Nanobody designs against a Streptomyces methionine ABC transporter ATP-binding protein

The target was the methionine ABC transporter ATP-binding protein from Streptomyces, or possibly one domain of it: MLPSRARTGEVLARFRASRERLAAAPGDGTARSAMDDDAYTLCVLMGRSTVHEAVMAAELHLAGPD

The starting nanobody, numbered sequentially along its chain, was: QVQLQESGGGLVQAGGSLRLSCAASGNISSIRLTGWYRQAPGKERELVASIRSGDVTDYADSVKGRFTISRDNAKNTVYLQMNSLKPEDTAVYYCAAARRLRSGVSIRSESRYDYWGQGTQVTVSS

Here is the predicted structure of the unmutated complex.
């Protein structure tokens, strides 16, 4: 049920990087596609329906004990 | 314009297996997500499984471990392998496709899907 922390961190970091790139250049279709793809993956990985919930679940998972 | 054609439905006894196919044609290069939905009599349509570019898959809890979604890019076809079928799986199964994932929309919401097939009946007898 719980994903690995390494996988969770990887997907969350990719999502945040593409979100930041899109914010800096709103017309960047590659960044938008990457952000959308990684949001979907994070939702599936964290078992949440929305990216907002998935990000919060991922942050909680990464903040837990090693 | 994208057309989706389901096949592989039918009557099967409980415990049996079926494989559904969804063949896509038309302007298919824009498709990023394909999903299978089902609707039983008197019930709302529900997501069964989805697959996006890069083969990331999602499943309804009721079918996990029994159903497998997969894709053959050469044939532009998405499959739903249904094993250990139960009478509760009886429904019309619909293929659906979306051009964008749209991160602001719930990943299981049918509203994200742009194109729908006509449906194929699956009946599981006890």
């Amino acid at each position: 049920m719980l994903p690995s922390r390494a996988r969770t961190g990887e997907v969350l970091a990719r999502f945040r990087a593409s979100r930041e790139r899109l914010a800096a250049a709103p017309g960047d279709g590659t960044a938008r596609s990457a952000m959308d793809d990684d949001a979907y993956t994070l939702c599936v990985l964290m078992g949440r329906s929305t990216v907002h919930e998935a990000v919060m679940a991922a942050e909680l998972h990464l903040a837990g004990p090693d | 314009q994208v057309q989706l054609q389901e096949s592989g439905g039918g009557l099967v006894q409980a415990g049996g297996s079926l494989r559904l196919s969804c063949a896509a044609s038309g302007n298919i290069s824009s498709i990023r997500l394909t999903g299978w939905y089902r609707q039983a009599p008197g019930k709302e349509r529900e997501l069964v499984a989805s697959i996006r570019s890069g083969d990331v898959t999602d499943y309804a809890d009721s079918v996990k471990g029994r159903f497998t979604i997969s894709r053959d890019n050469a044939k532009n076809t998405v499959y739903l392998q249904m094993n250990s079928l139960k009478p509760e799986d009886t429904a019309v199964y619909y293929c659906a496709a979306a051009r964008r994932l749209r991160s602001g929309v719930s990943i299981r919401s049918e509203s994200r899907y742009d194109y729908w097939g006509q449906g194929t009946q699956v009946t599981v007898s006890s």

Every structure and every verdict on binding here came from computation, and none from experiment.

The first design changed the binder's G to N at position 54 in CDR2 and R to L at position 112 in CDR3. Neither old residue touched the target consistently. Predicted affinity increased greatly, and this design became the template for further replacements. N54 rested against target D37, while L112 made no lasting contact. Giving position 54 a side chain may have filled a gap, although neither replacement was tested alone.

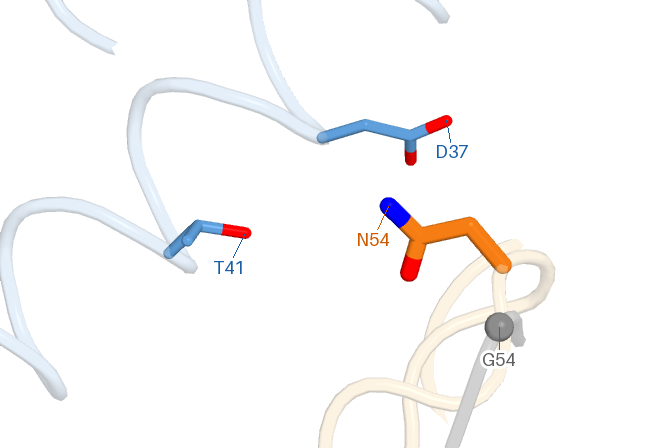
G to N at position 54 beside target D37 and T41, with old side chains in gray, new ones in orange and target residues in blue. The close-ups each come from a single predicted structure, whose polar contacts are dashed; some don't hold up in repeat predictions, and the text doesn't count them.

The next design combined D to V at position 58 with G to S at position 104. Binder D58 had lain against target V44 and hydrogen bonded through its backbone to target Y40, while G104 grazed target T50. The pair was predicted to be harmless but no help, so the template stayed. V58 only brushed Y40 and V44, and S104 had no stable contact. Binder V56 now reached target V44, which may have offset some losses.

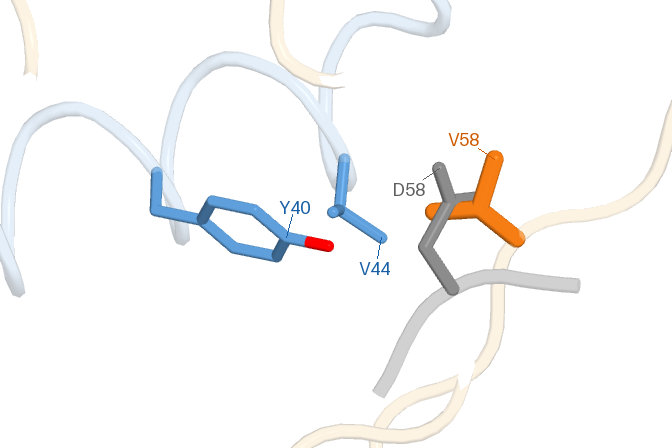
D to V at position 58, with target Y40 and V44.

V to M at position 56 was then paired with L to Y at position 101. Both old side chains had touched target Y40, and L101 also met target D36 and A39, with a hydrogen bond from its backbone to D36. The predicted effect was strongly negative. No reliable binding arrangement emerged, so crowding by the larger side chains was only a possibility.

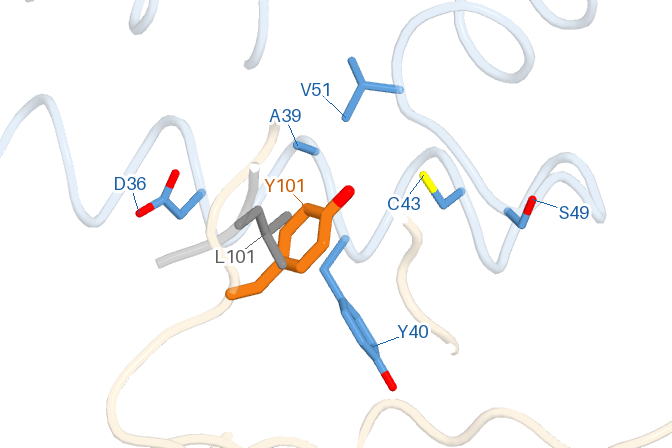
L to Y at position 101, with target D36, A39, Y40 and V51 among the residues drawn.

Another design carried L to I at position 33 in CDR1 and D to H at position 58. Binder L33 had leaned on target Y40, and D58 had contacted target Y40 and V44. Predicted affinity decreased sharply. The binder could not be placed with confidence, leaving no contacts to show whether isoleucine's branching or histidine's ring was responsible.

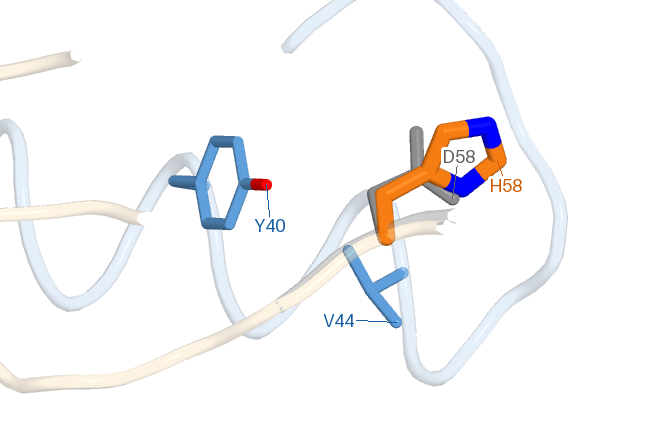
D to H at position 58, overlaid on the template's pose beside target Y40 and V44.

In CDR3, S to I at position 106 accompanied I to V at position 107. S106 had touched target S49, while I107 had paired backbones with S49 and lain against target Y40 and C43. This was predicted to be very harmful, and the modelled complex was uncertain. Valine may have been too short to cover Y40 and C43, but the neighboring replacement could also have mattered.

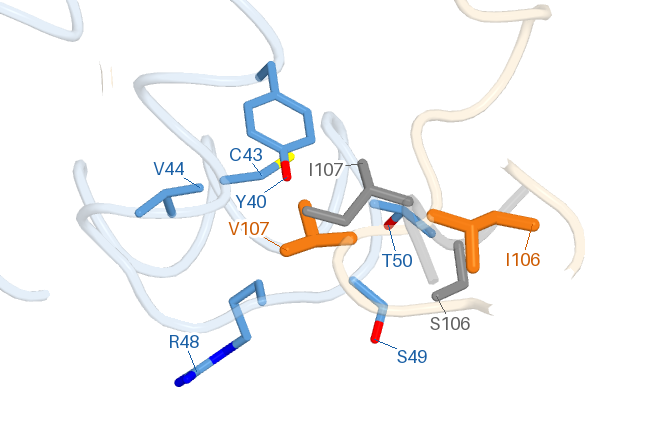
S to I at position 106 and I to V at position 107, near target Y40, C43 and S49.

A single replacement followed, R to N at position 52 in CDR2. The arginine had formed a salt bridge with target D37 and touched target D36 and Y40. The predicted effect was positive, and the design became the template. N52 kept the Y40 contact and hydrogen bonded to the backbone of D37. Binder R32 took over the salt bridge, and binder V56 gained target T41 and V44. The smaller polar side chain probably let CDR2 settle against the helix without leaving D37's charge unpaired.

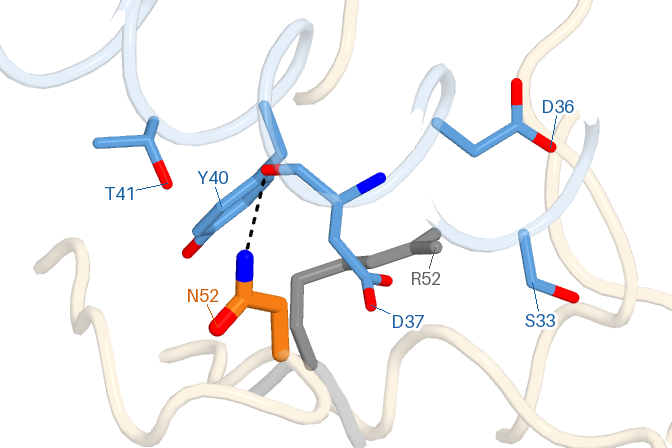
R to N at position 52, with target S33, D36, D37, Y40 and T41.

Next came R to P at position 100. Binder R100 had sat against target R32, bringing two positive charges close together. Predicted affinity decreased steeply. P100 still touched that arginine and the like charges were gone, so the contacts did not explain the loss. Proline restricts the backbone and may have distorted CDR3 beside L101.

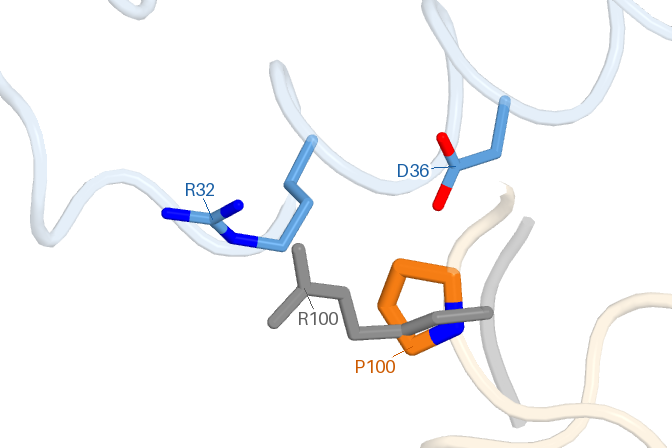
R to P at position 100, with target R32 and D36.

The binder then received R to T at position 32 and S to F at position 50. Its R32 had touched target S33 and formed the salt bridge with target D37, and S50 had hydrogen bonded to target Y40 through both side chain and backbone. The combination was predicted to be highly harmful, with no dependable pose. Losing the charge pair or forcing a ring into serine's space could each have accounted for it.

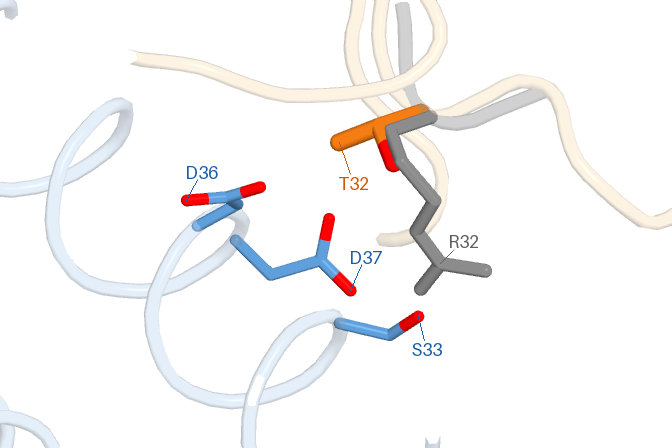
R to T at binder position 32, with target S33, D36 and D37.

N to G at position 54 was tried with S to E at position 106. Both old residues had made only light contact, N54 with target D37 and D38, and S106 with target S49 and T50. The predicted effect was negative. G54 had no consistent contact, while E106 rested on S49. This fitted the earlier hint that asparagine was useful at 54, though the glutamate could have contributed.

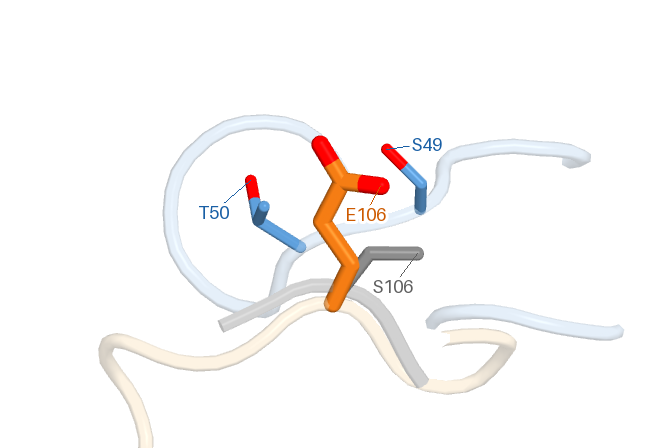
S to E at position 106, with target S49 and T50.

One design changed only S to R at position 111, a CDR3 site with no regular target contact. Predicted affinity was essentially unchanged, and the template was kept. The arginine found no partner either, presumably because it lay outside the interface.

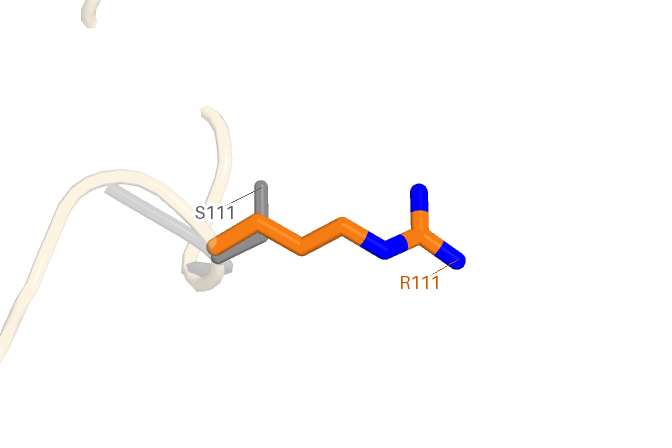
S to R at position 111, with no target residue near enough to draw.

V to I at position 56 came together with L to H at position 101. V56 had covered target Y40, T41 and V44, and L101 had covered target D36, A39 and Y40. Predicted affinity decreased greatly. I56 kept valine's partners, but H101 merely skimmed target D36, A39 and V51, losing Y40 and the backbone hydrogen bond to D36. That made the more polar histidine the likelier cause.

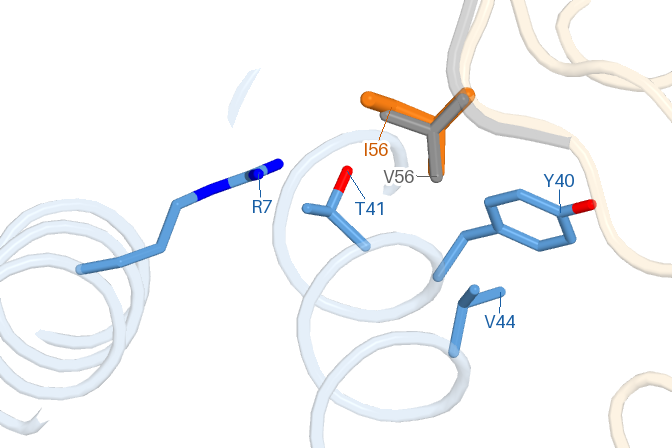
V to I at position 56, with target R7, Y40, T41 and V44.

L to Y at position 101 was also made alone, replacing the leucine that lay across target D36, A39 and Y40. It was predicted to be harmful. Y101 retained A39 and Y40 and hydrogen bonded to the backbone of target V51, but let go of D36. Binder N52 also lost its bond to target D37. The larger ring seemed to gain its new bond by shifting the rest of the interface.

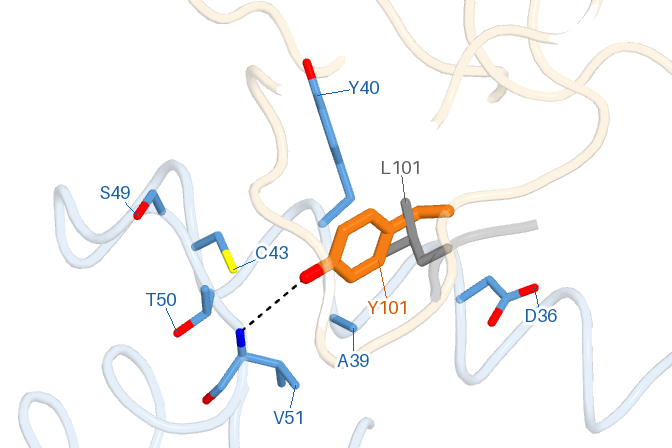
L to Y at position 101, with target residues including D36, A39, Y40 and V51.

In CDR2, S to G at position 53 was combined with D to P at position 58. S53 had brushed target D37, while D58 had touched target V44 and bonded through its backbone to target Y40. Predicted affinity decreased. G53 still brushed D37, and P58 lay against Y40 and V44 without the hydrogen bond. The backbones of binder S50 and L101 also lost their bonds to the target. Both replacements alter backbone flexibility, so either may have changed how the binder sat.

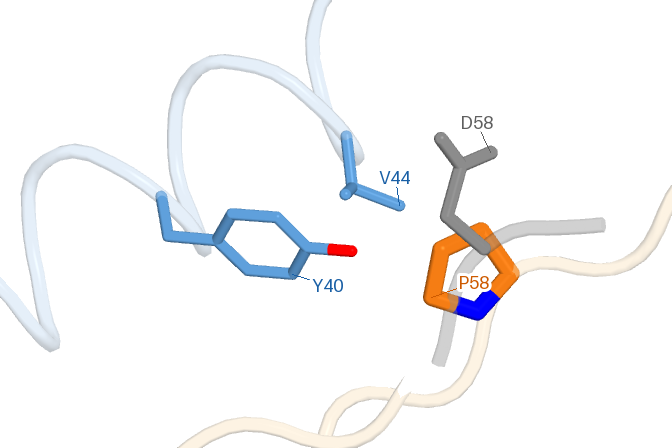
D to P at position 58, with target Y40 and V44.

The following design made N to F at position 52, where asparagine had touched target Y40 and bonded to the backbone of target D37. The predicted effect was large and negative. F52 pressed against target D36, D37 and Y40, but its ring could not supply the hydrogen bond, and the backbones of binder S50 and D58 lost theirs to Y40. Nonpolar bulk appeared to be a poor substitute, even though binder S53 and N54 gained bonds to D37.

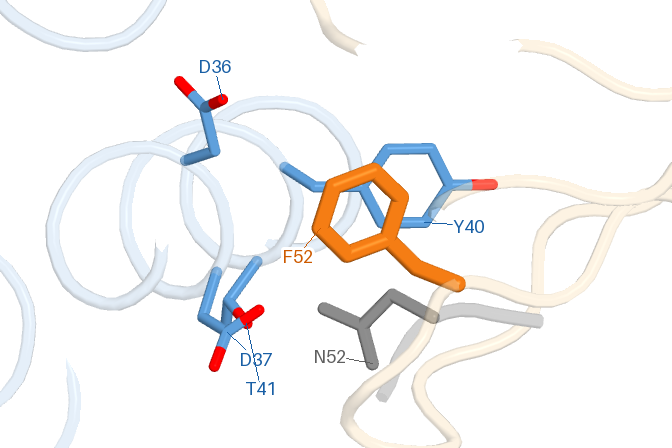
N to F at position 52, with target D36, D37, Y40 and T41.

R to L at position 99 was paired with G to K at position 104. R99 had faint contact with target D36, and G104 with target T50. The pair was predicted to be helpful and was carried into the template. L99 still only grazed D36, and K104 lightly met target T50 and H52. However, binder S103 gained a backbone-to-backbone hydrogen bond with H52, and binder R32 gained a hydrogen bond to target S33 and contact with D36. The benefit may have come from reshaping CDR3, and could not be assigned to either replacement.

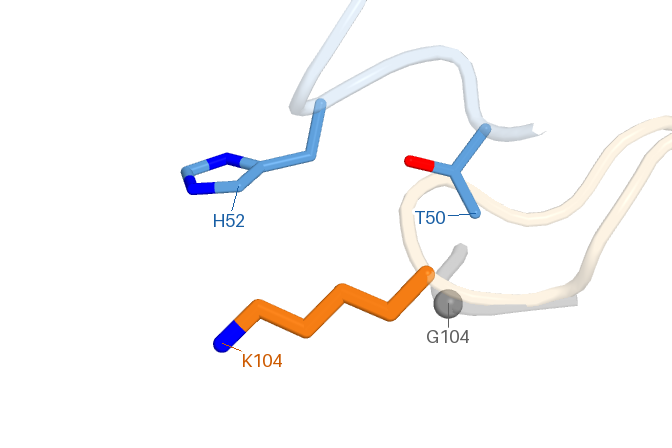
G to K at position 104, with target T50 and H52.

Another pairing was S to E at position 50 and N to D at position 52. S50 had hydrogen bonded to target Y40, and N52 to the backbone of target D37. Predicted affinity decreased drastically, and no trustworthy complex was obtained. Repulsion between the added acids and target D36 and D37 was a plausible cause.

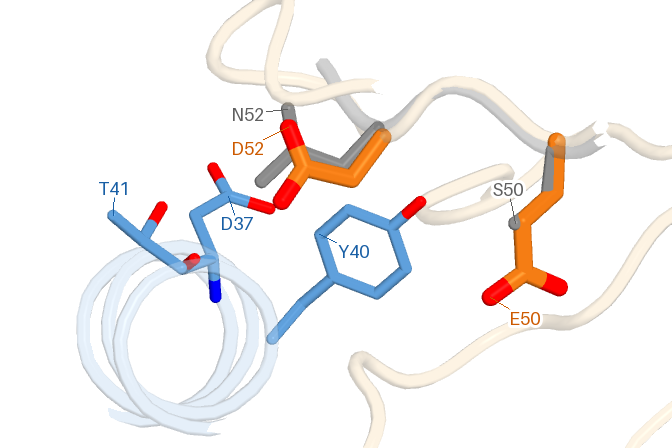
S to E at position 50 and N to D at position 52, overlaid on the template's pose near target D37, Y40 and T41.

N to L at position 52 exchanged the amide that contacted target D37 and Y40 for a hydrocarbon of similar size. This was predicted to be very harmful. L52 touched both residues but made no hydrogen bond, and binder R32 lost its bond to target S33 and its contact with target D36. Asparagine's polarity therefore seemed to matter, beyond its compactness.

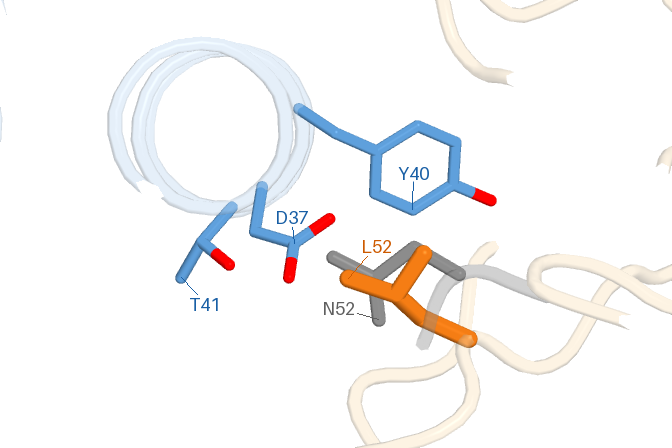
N to L at position 52, with target D37, Y40 and T41.

S to I at position 50 was joined by L to N at position 101. S50 had bonded to target Y40, and L101 had rested on target D36, A39 and Y40. The predicted effect was severely negative, and the binder's placement was uncertain. Removing either a hydroxyl or a nonpolar partner from around Y40 could have been responsible.

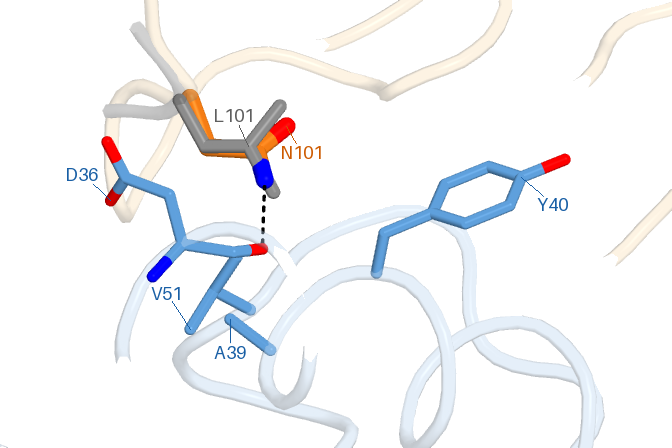
L to N at position 101, with target D36, A39, Y40 and V51.

L to T at position 99 replaced a residue that only grazed target D36. It was predicted to be harmless, without a gain, and was not kept. T99 made the same faint contact, suggesting that leucine was not specifically needed there.

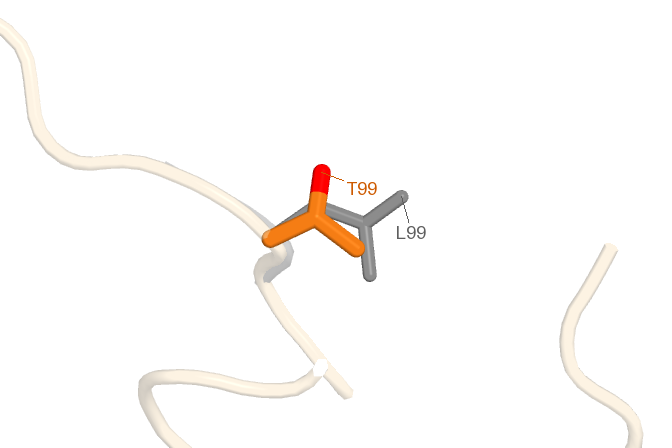
L to T at position 99, with no target residue close enough to show.

The best design overall carried R to N at position 52, G to N at position 54, R to L at position 99, G to K at position 104 and R to L at position 112. Its interface was modelled with confidence, and its predicted affinity was far above that of the starting nanobody.

Its sequence was: QVQLQESGGGLVQAGGSLRLSCAASGNISSIRLTGWYRQAPGKERELVASINSNDVTDYADSVKGRFTISRDNAKNTVYLQMNSLKPEDTAVYYCAAALRLRSKVSIRSESLYDYWGQGTQVTVSS

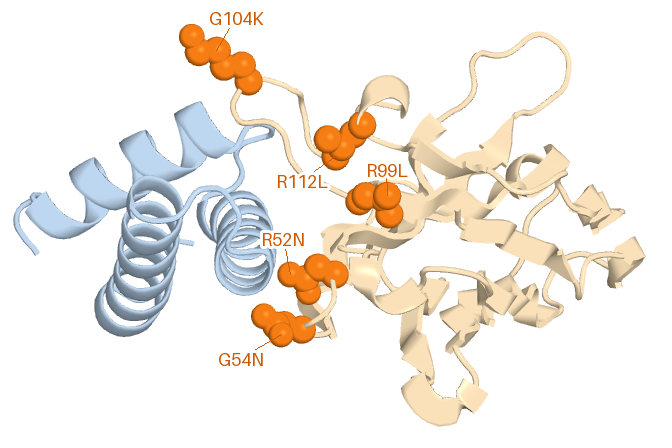
The whole final complex, with the target in pale blue, the binder in pale orange and side chains that differ from the start as orange spheres.

The predictions favored a binder that surrounded target Y40, with nonpolar side chains from L33, V56, L101 and I107 and hydrogen bonds from the small S50 and the backbone of D58. Beside the target's acidic D36 and D37, they favored a positive arginine at binder position 32, a compact neutral amide at 52 and, less certainly, asparagine at 54. In CDR3, they preferred leucine at 101, while the backbones of S103 and I107 paired with target V51, H52 and S49. Binder positions 99 and 111 tolerated the replacements tried. The clearest things to avoid were nonpolar residues at 52, proline at 100 and tyrosine at 101. Paired replacements also argued, less directly, against larger residues at 50, polar ones at 101, a shorter one at 107 and added negative charge facing the acidic helix.